# Fitting a helical minibinder to a gas vesicle protein

We start with a 78-residue minibinder that lays three helices against our target, a gas vesicle protein from Photobacterium.

Here is the target: MEPTKELEQQEELEQQEIALTEVIENIDMELAFLVNLVNKSKSEIGISLNIGGFLVTGMLIGGEKYFKLFGDSFASAFKSEDDIASIQELYKGKSSTYTKEINIDFISYIHLEDAKFYNGNGGPVINHSTLWRGKLSDVSGYFLGNIV

And here is the starting design: SEALRRLVRALREVAEERGISLQELVTEALREFLSLFQRVADRRPGPLNDRQRQSLRAIASQMGLSDERFDRIVEEAQ

Predicted starting complex, target first:
Amino acid sequence: MEPTKELEQQEELEQQEIALTEVIENIDMELAFLVNLVNKSKSEIGISLNIGGFLVTGMLIGGEKYFKLFGDSFASAFKSEDDIASIQELYKGKSSTYTKEINIDFISYIHLEDAKFYNGNGGPVINHSTLWRGKLSDVSGYFLGNIV
Amino acid sequence: SEALRRLVRALREVAEERGISLQELVTEALREFLSLFQRVADRRPGPLNDRQRQSLRAIASQMGLSDERFDRIVEEAQ
């Protein structure tokens, strides 16, 4: 018997239980299910979120689309064709995990396209839209629909 | 609400594009979602409390899933 492998398996199971407990006790289950619907259907739905005192508004997308878009954007900052290809392959791999069987990570994060940030005074925090990835557990509220 | 009606219309369009009903799309999504909790069920009794179950039932019902079908899906996941 390999004590190190058995210990690693025990730690993985404990990590899954901790993450699932967090979802059960701390995450809005209706929002988590909505995120799952988007991941599965590859739909795009306008949404607005309260996070950390900001209003964040944008198009809710799945992780597959998020990592494809992020990978292309990130790779475009490099000059070497080998570096560009390596970055694109890395994020293609991350994107493809979202086509597989559901896991806790699919409902632990929320992904927005064209995200805009507004502070408590109603002013924009940045003057452009952006890709955004955040933790579902940090969302204190939401409503459907993005703000122009 | 109007925002929820727009969501349902968007999902219905996706289901139509895939050649399935909205109810089938929601059923598949709910079954997948609940399967996550099944992976740790051997260590704990039932993954959902009554409040969480009612919350999921409410949103599934708004998408056209009957309470009877919802209950069957949840029972199968446990």
């Amino acid at each position: 018997m390999e004590p190190t492998k058995e210990l690693e398996q025990q730690e993985e199971l404990e990590q899954q239980e901790i993450a699932l407990t967090e979802v059960i006790e701390n995450i809005d289950m209706e929002l988590a299910f909505l995120v799952n619907l988007v991941n599965k259907s590859k739909s795009e739905i306008g949404i607005s979120l309260n996070i950390g005192g900001f209003l964040v508004t944008g198009m809710l997308i799945g992780g597959e689309k998020y990592f494809k878009l992020f990978g292309d954007s990130f790779a475009s900052a490099f000059k070497s064709e080998d570096d560009i290809a390596s970055i694109q392959e890395l994020y293609k791999g991350k994107s493809s995990t979202y086509t597989k069987e559901i896991n806790i990570d699919f409902i632990s994060y929320i992904h927005l396209e064209d995200a805009k940030f507004y502070n408590g005074n109603g002013g924009p925090v940045i003057n452009h839209s952006t890709l955004w990835r955040g933790k579902l557990s940090d969302v204190s509220g939401y409503f459907l629909g993005n703000i122009v | 609400s109007e925002a929820l009606r727009r969501l349902v219309r968007a999902l219905r369009e996706v289901a139509e594009e895939r050649g399935i009903s909205l109810q089938e799309l929601v059923t598949e999504a709910l079954r997948e979602f609940l399967s996550l909790f099944q992976r740790v069920a051997d260590r704990r009794p039932g993954p959902l409390n009554d409040r969480q179950r009612q919350s999921l039932r409410a949103i599934a019902s708004q998408m056209g899933l009957s309470d009877e079908r919802f209950d069957r899906i949840v029972e199968e996941a446990q």

The binder's first helix runs past target L37, S41, I45 and L144. Its second stretches from target K40 across a largely hydrophobic surface to E17, and its third rests on target M29, E30 and F33. Both chains have an F33, so listen for whose I mean. Every structure and outcome here is a computer prediction of binding, with nothing measured at the bench.

## Q52E

Let's begin in helix 3. Binder Q52 lies against target M29 and hydrogen-bonds to the backbone of I24. With glutamate there, the design ranks about the same, so we keep glutamine. The hydrogen bond goes and the M29 contact stays. Binder R39 gains a salt bridge to target E101, which may offset the loss.

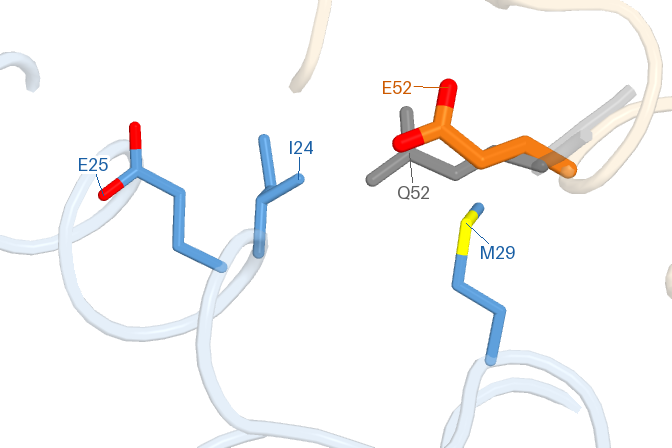
Q52E beside target I24, E25 and M29, with the old side chain gray, the new one orange and target residues blue. In every panel, a dashed line is a polar contact in that particular model; some don't hold up in repeat predictions, and the text doesn't count them.

## A3T, E28G, R43L and A58L

Now four substitutions together. Binder A3 touches target L144, E28 leans on target K40, R43 forms a salt bridge with target E17, and A58 grazes target E30. This design ranks lower. It has no reliable placement, so we cannot read its new contacts. Removing the arginine's charge is one plausible cost.

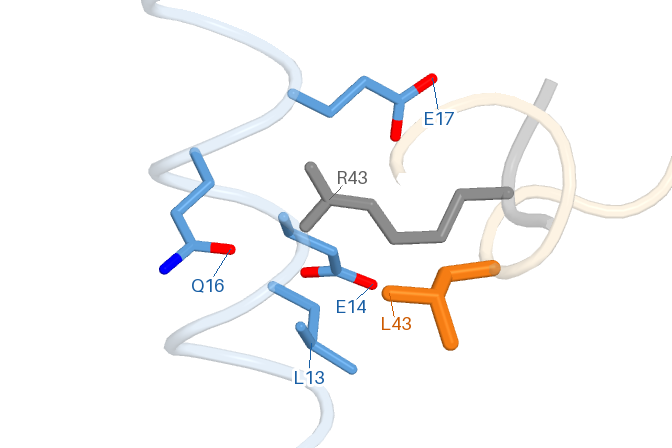
R43L near target E14, Q16 and E17.

## E32Y and F33H

Binder E32 pairs with target K40 and touches I102, while binder F33 nestles among target M29, A32, F33, N36 and I107. Replacing both lowers the ranking and leaves the pose uncertain. We have removed a negative charge and put a polar ring in a greasy site, and either could be responsible.

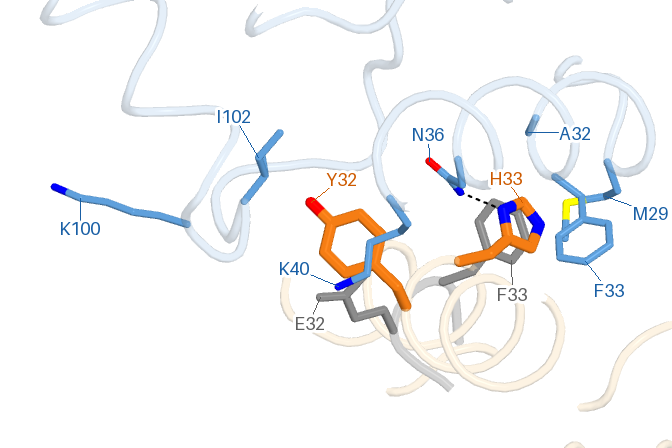
F33H and E32Y among target M29, F33, N36, K40 and I102.

## L4Y, L11I, L56Y and M63F

Binder L4 brushes target L144, binder L11 and M63 meet target L37, and binder L56 sits on target M29 and F33. The substituted design ranks below the start, without a dependable pose. Three new aromatic rings may be more bulk than these surfaces accept.

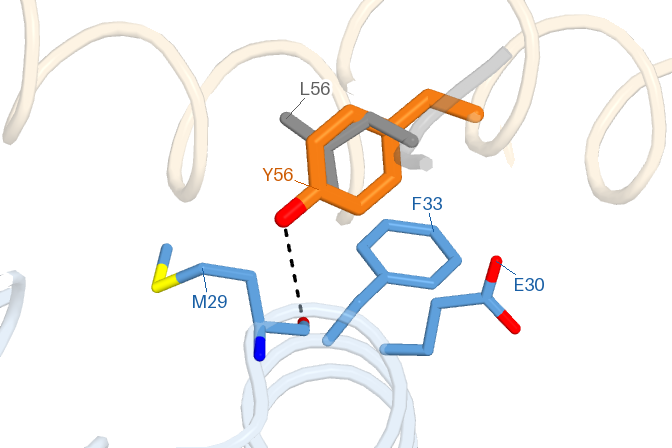
L56Y beside target M29, E30 and F33.

## L7V, R18E and A29H

Here binder L7 touches target I45, R18 hydrogen-bonds to the target backbone at K40 and S41, and binder A29 tucks against target F33 and K40. Again the ranking falls, and the placement is unclear. Glutamate cannot donate hydrogen bonds as arginine does, and histidine may crowd the alanine's space.

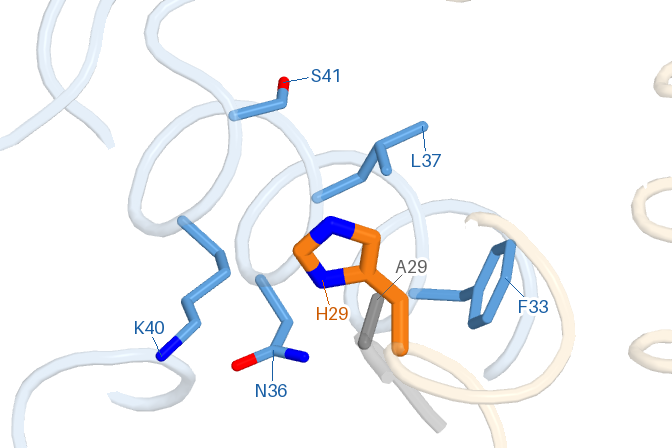
A29H near target F33, N36, L37 and K40.

## E32R, R39Q, Q52F and S55Y

Binder E32 pairs with target K40. Binder R39 and Q52 hydrogen-bond to the target backbone at I102 and I24 respectively, and binder S55 touches target E30. This combination ranks lower, with no trustworthy contacts to inspect. One suspect is the charge reversal, which would put arginine beside a target lysine.

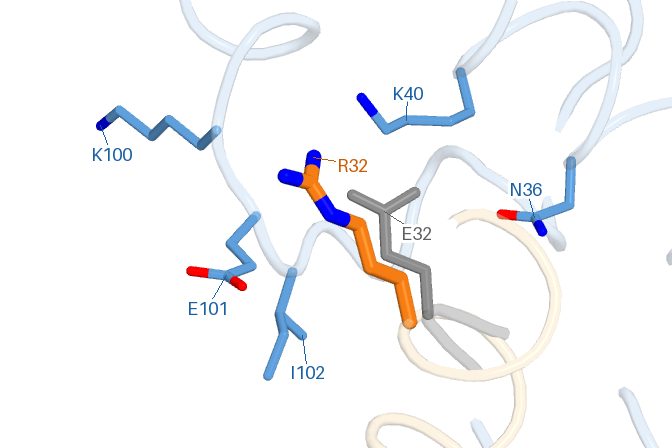
E32R near target K40, K100, E101 and I102.

## A3W, L30F, E32Y and L36F

These substitutions are all aromatic. They replace binder A3 at target L144, L30 at target F33, E32 at target K40, and L36 against target N103, I104 and I107. The result is a lower ranking and an unsettled pose. Crowding could explain it, as could losing the charge opposite K40.

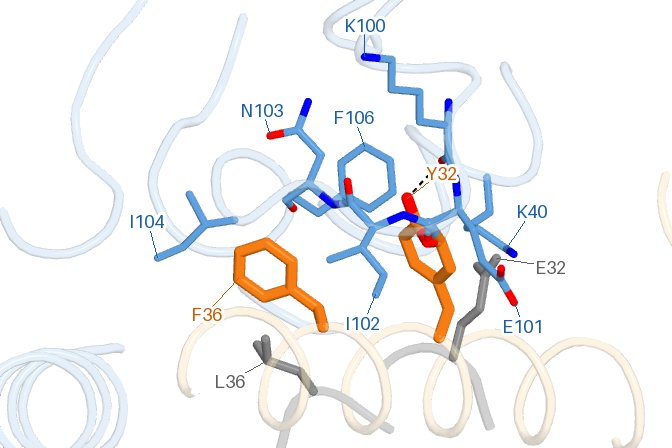
E32Y and L36F beside target K40, I102, N103 and I104.

## R5E, S35R, V40A and P47V

Of these binder residues, only V40 has a steady partner, target L20. The design ranks roughly level with the start and is set aside. A40 still reaches L20, adds target I24, and hydrogen-bonds through its backbone to target T21. Binder R43 loses its packing against target E17, so the changes may cancel.

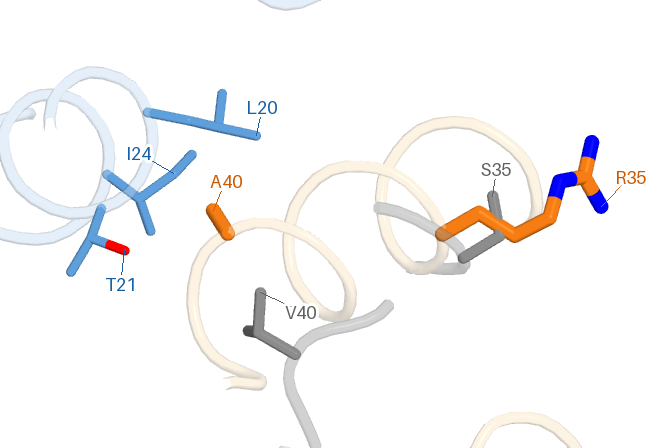
V40A and S35R with target L20, T21 and I24, the old binder overlaid on the new pose.

## F33S and Q52Y

Binder F33 occupies the site around target F33 and I107, and binder Q52 contacts target I24 and M29. With serine and tyrosine, we rank lower and cannot place the binder confidently. A small polar serine probably leaves hydrophobic surface uncovered, although the tyrosine may contribute.

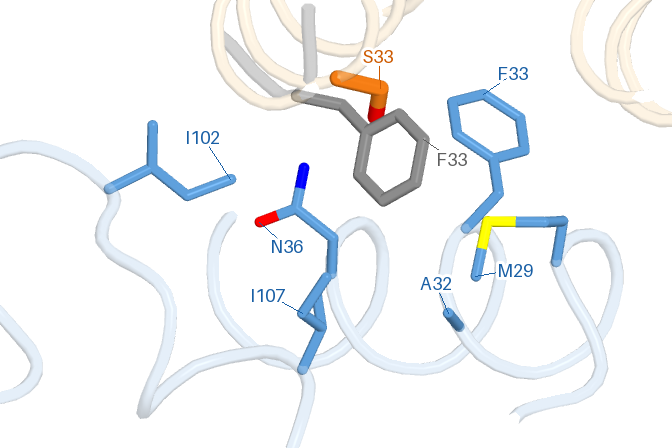
F33S among target M29, A32, F33, N36 and I107.

## L30K, L36M and R39W

Along helix 2, binder L30 touches target F33, binder L36 meets target N103, I104 and I107, and binder R39 bonds to the backbone of target I102. This design also ranks lower, its geometry unresolved. Lysine may be a poor substitute for leucine against that ring, but we cannot separate the three effects.

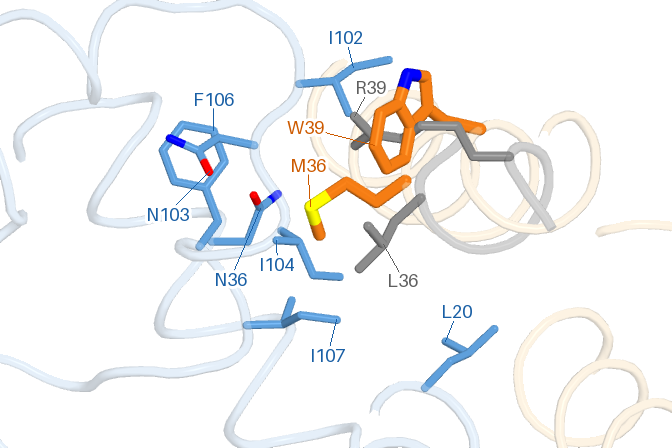
L36M and R39W near target L20, I102, N103 and I107.

## L30R and L48I

Binder L30 rests on target F33, while L48, in a loop, only skims target M29. The pair ranks lower and gives no convincing pose. Since the loop substitution is conservative, I suspect position 30, where phenylalanine, lysine and arginine each appear in lower-ranking designs, though never alone.

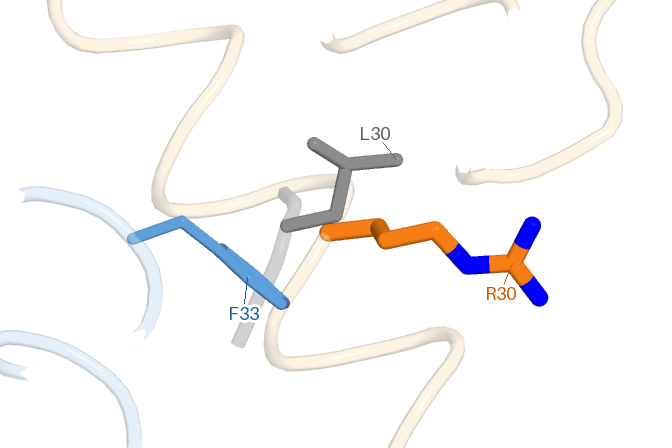
L30R beside target F33.

## S55G

We are still working from the starting design, where binder S55 lies against target E30. With glycine the design ranks higher and becomes the best design so far. G55 hardly reaches E30, and binder L56 loses its contact with target M29. The contacts don't explain the gain; perhaps this spot simply favors less bulk.

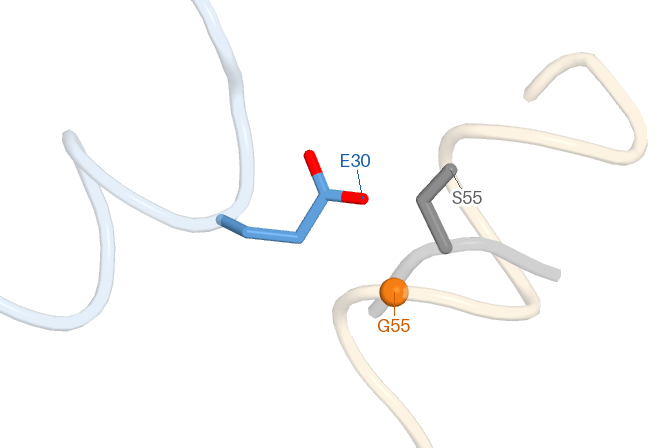
S55G beside target E30.

## A10Q and E32D

With G55 carried forward, we change binder A10, which touches target S43, and binder E32, the partner of target K40. The ranking rises, and we keep both.

Q10 retains the S43 contact and adds a hydrogen bond to the backbone of target E44. D32 preserves the salt bridge and the contact with target I102. Binder L11 loses target S41 and binder A29 loses target K40, but binder R18 also stops sitting close to that lysine's like charge. The added bond or the reduced repulsion could be helping.

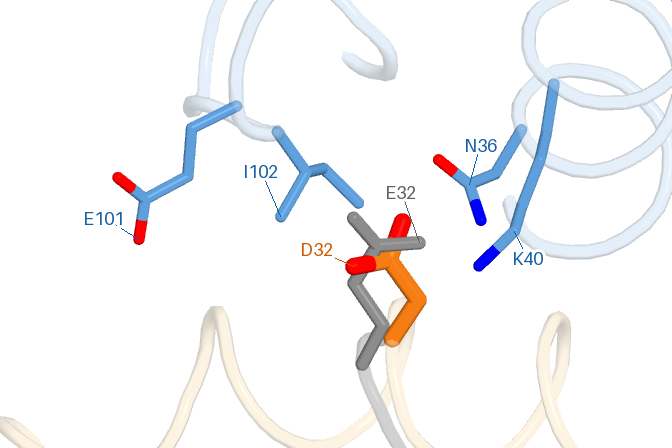
E32D near target N36, K40, E101 and I102.

## G55R

Binder G55, scarcely in contact with target E30, now becomes arginine. This ranks lower than the best design so far, so glycine stays. Yet the arginine lies along E30 and forms salt bridges with both target D28 and E30. Attractive contacts can mislead: the cost of accommodating a long, flexible side chain may outweigh them, which fits glycine also beating serine.

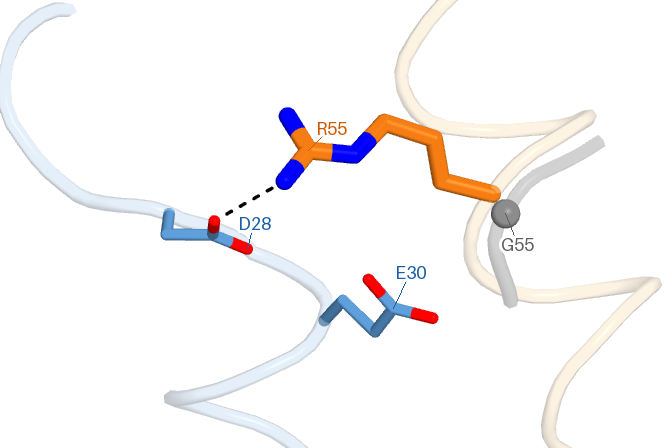
G55R beside target D28 and E30.

## R39Y

In the best design so far, binder R39 hydrogen-bonds to target Q16 and rests against E17. Substitute tyrosine, and the design ranks far lower. Y39 keeps the Q16 bond but loses E17. Binder L36 also lets go of target N103, and binder F37 of target L20 and V23. Arginine's reach and charge may help seat this whole stretch of helix beside an acidic patch, and we retain it.

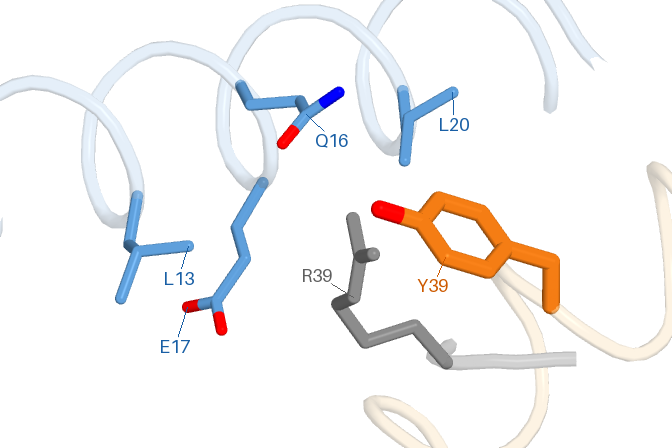
R39Y near target L13, Q16, E17 and L20.

## R6D, Q52E, Q54A and A58S

Binder R6, Q54 and A58 have no consistent partners at this point, while Q52 still contacts target M29 and the I24 backbone. This design ranks higher, and all four substitutions carry forward.

D6 brushes target E44, E52 keeps only target M29, and A54 and S58 make no steady contact. Binder R39 regains the backbone of target I102 and binder R43 adds a salt bridge to target E14, although binder F37 loses target L20 and V23. The benefit may therefore be indirect. Remember that Q52E alone makes little difference to the starting design.

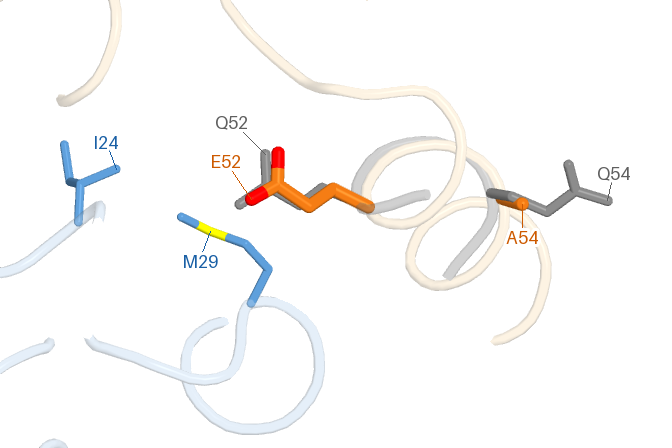
Q52E and Q54A with target I24 and M29.

## L4M, F33L and M63L

Binder L4 grazes target I45 and L144, binder F33 sits among target M29, A32, F33, N36 and I107, and binder M63 touches target L37. Together these substitutions rank higher, and we keep them.

M4 now settles on target L144, L33 touches just target F33 and I107, and L63 only skims target L37. Binder V14 gains target S41. Binder A29 adds a backbone hydrogen bond to target N36 and picks up target L37, which binder L11 loses. A smaller residue at 33 that is still hydrophobic, unlike histidine or serine, may let the helix settle differently, but the credit belongs to the trio.

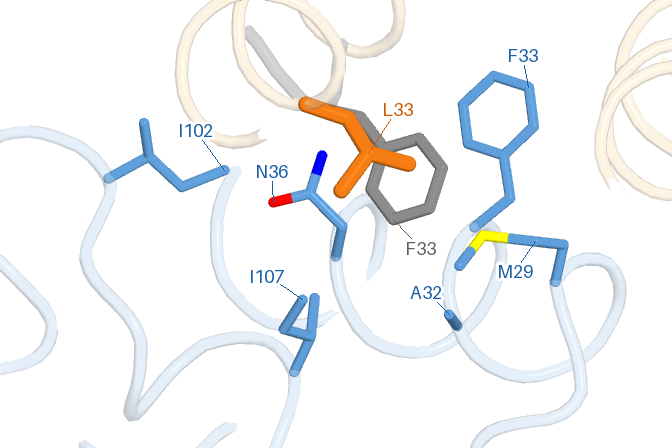
F33L among target M29, A32, F33, N36 and I107.

## The substitutions together

That last design is our overall best. It carries L4M, R6D, A10Q, E32D, F33L, Q52E, Q54A, S55G, A58S and M63L, ranks far higher than the start, and has a confidently predicted interface.

Its sequence is: SEAMRDLVRQLREVAEERGISLQELVTEALRDLLSLFQRVADRRPGPLNDRERAGLRSIASQLGLSDERFDRIVEEAQ

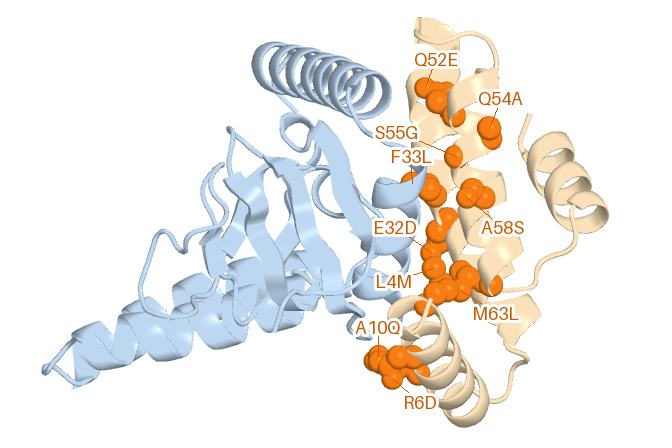
The whole final complex, with the target pale blue, the binder pale orange and side chains that differ from the start as orange spheres.

So what does this target want? The predictions favor a hydrophobic core of moderate bulk. Binder L30, L33, L56 and I59 gather around target F33, while binder L36, F37 and V40 cover target L20, I24, M29 and I107. On helix 1, binder A3, M4 and L7 cover target I45 and L144.

Around that core, they favor matched polar groups: an acid at binder 32 for target K40, arginine at 39, and arginines at 43 and 44 for target E14, E17 and E25. Binder Q10 and R18 hydrogen-bond to the target backbone, and binder S58 now bonds to target E30. At binder 55, glycine does best of the residues tried.

The clearest things to avoid are tyrosine at binder 39 and arginine at 55, since each is tested alone. More tentatively, because they come in groups, the predictions disfavor charged residues at binder 30, polar residues at 33, loss of the acid at 32, and several new aromatic rings crowded into the interface.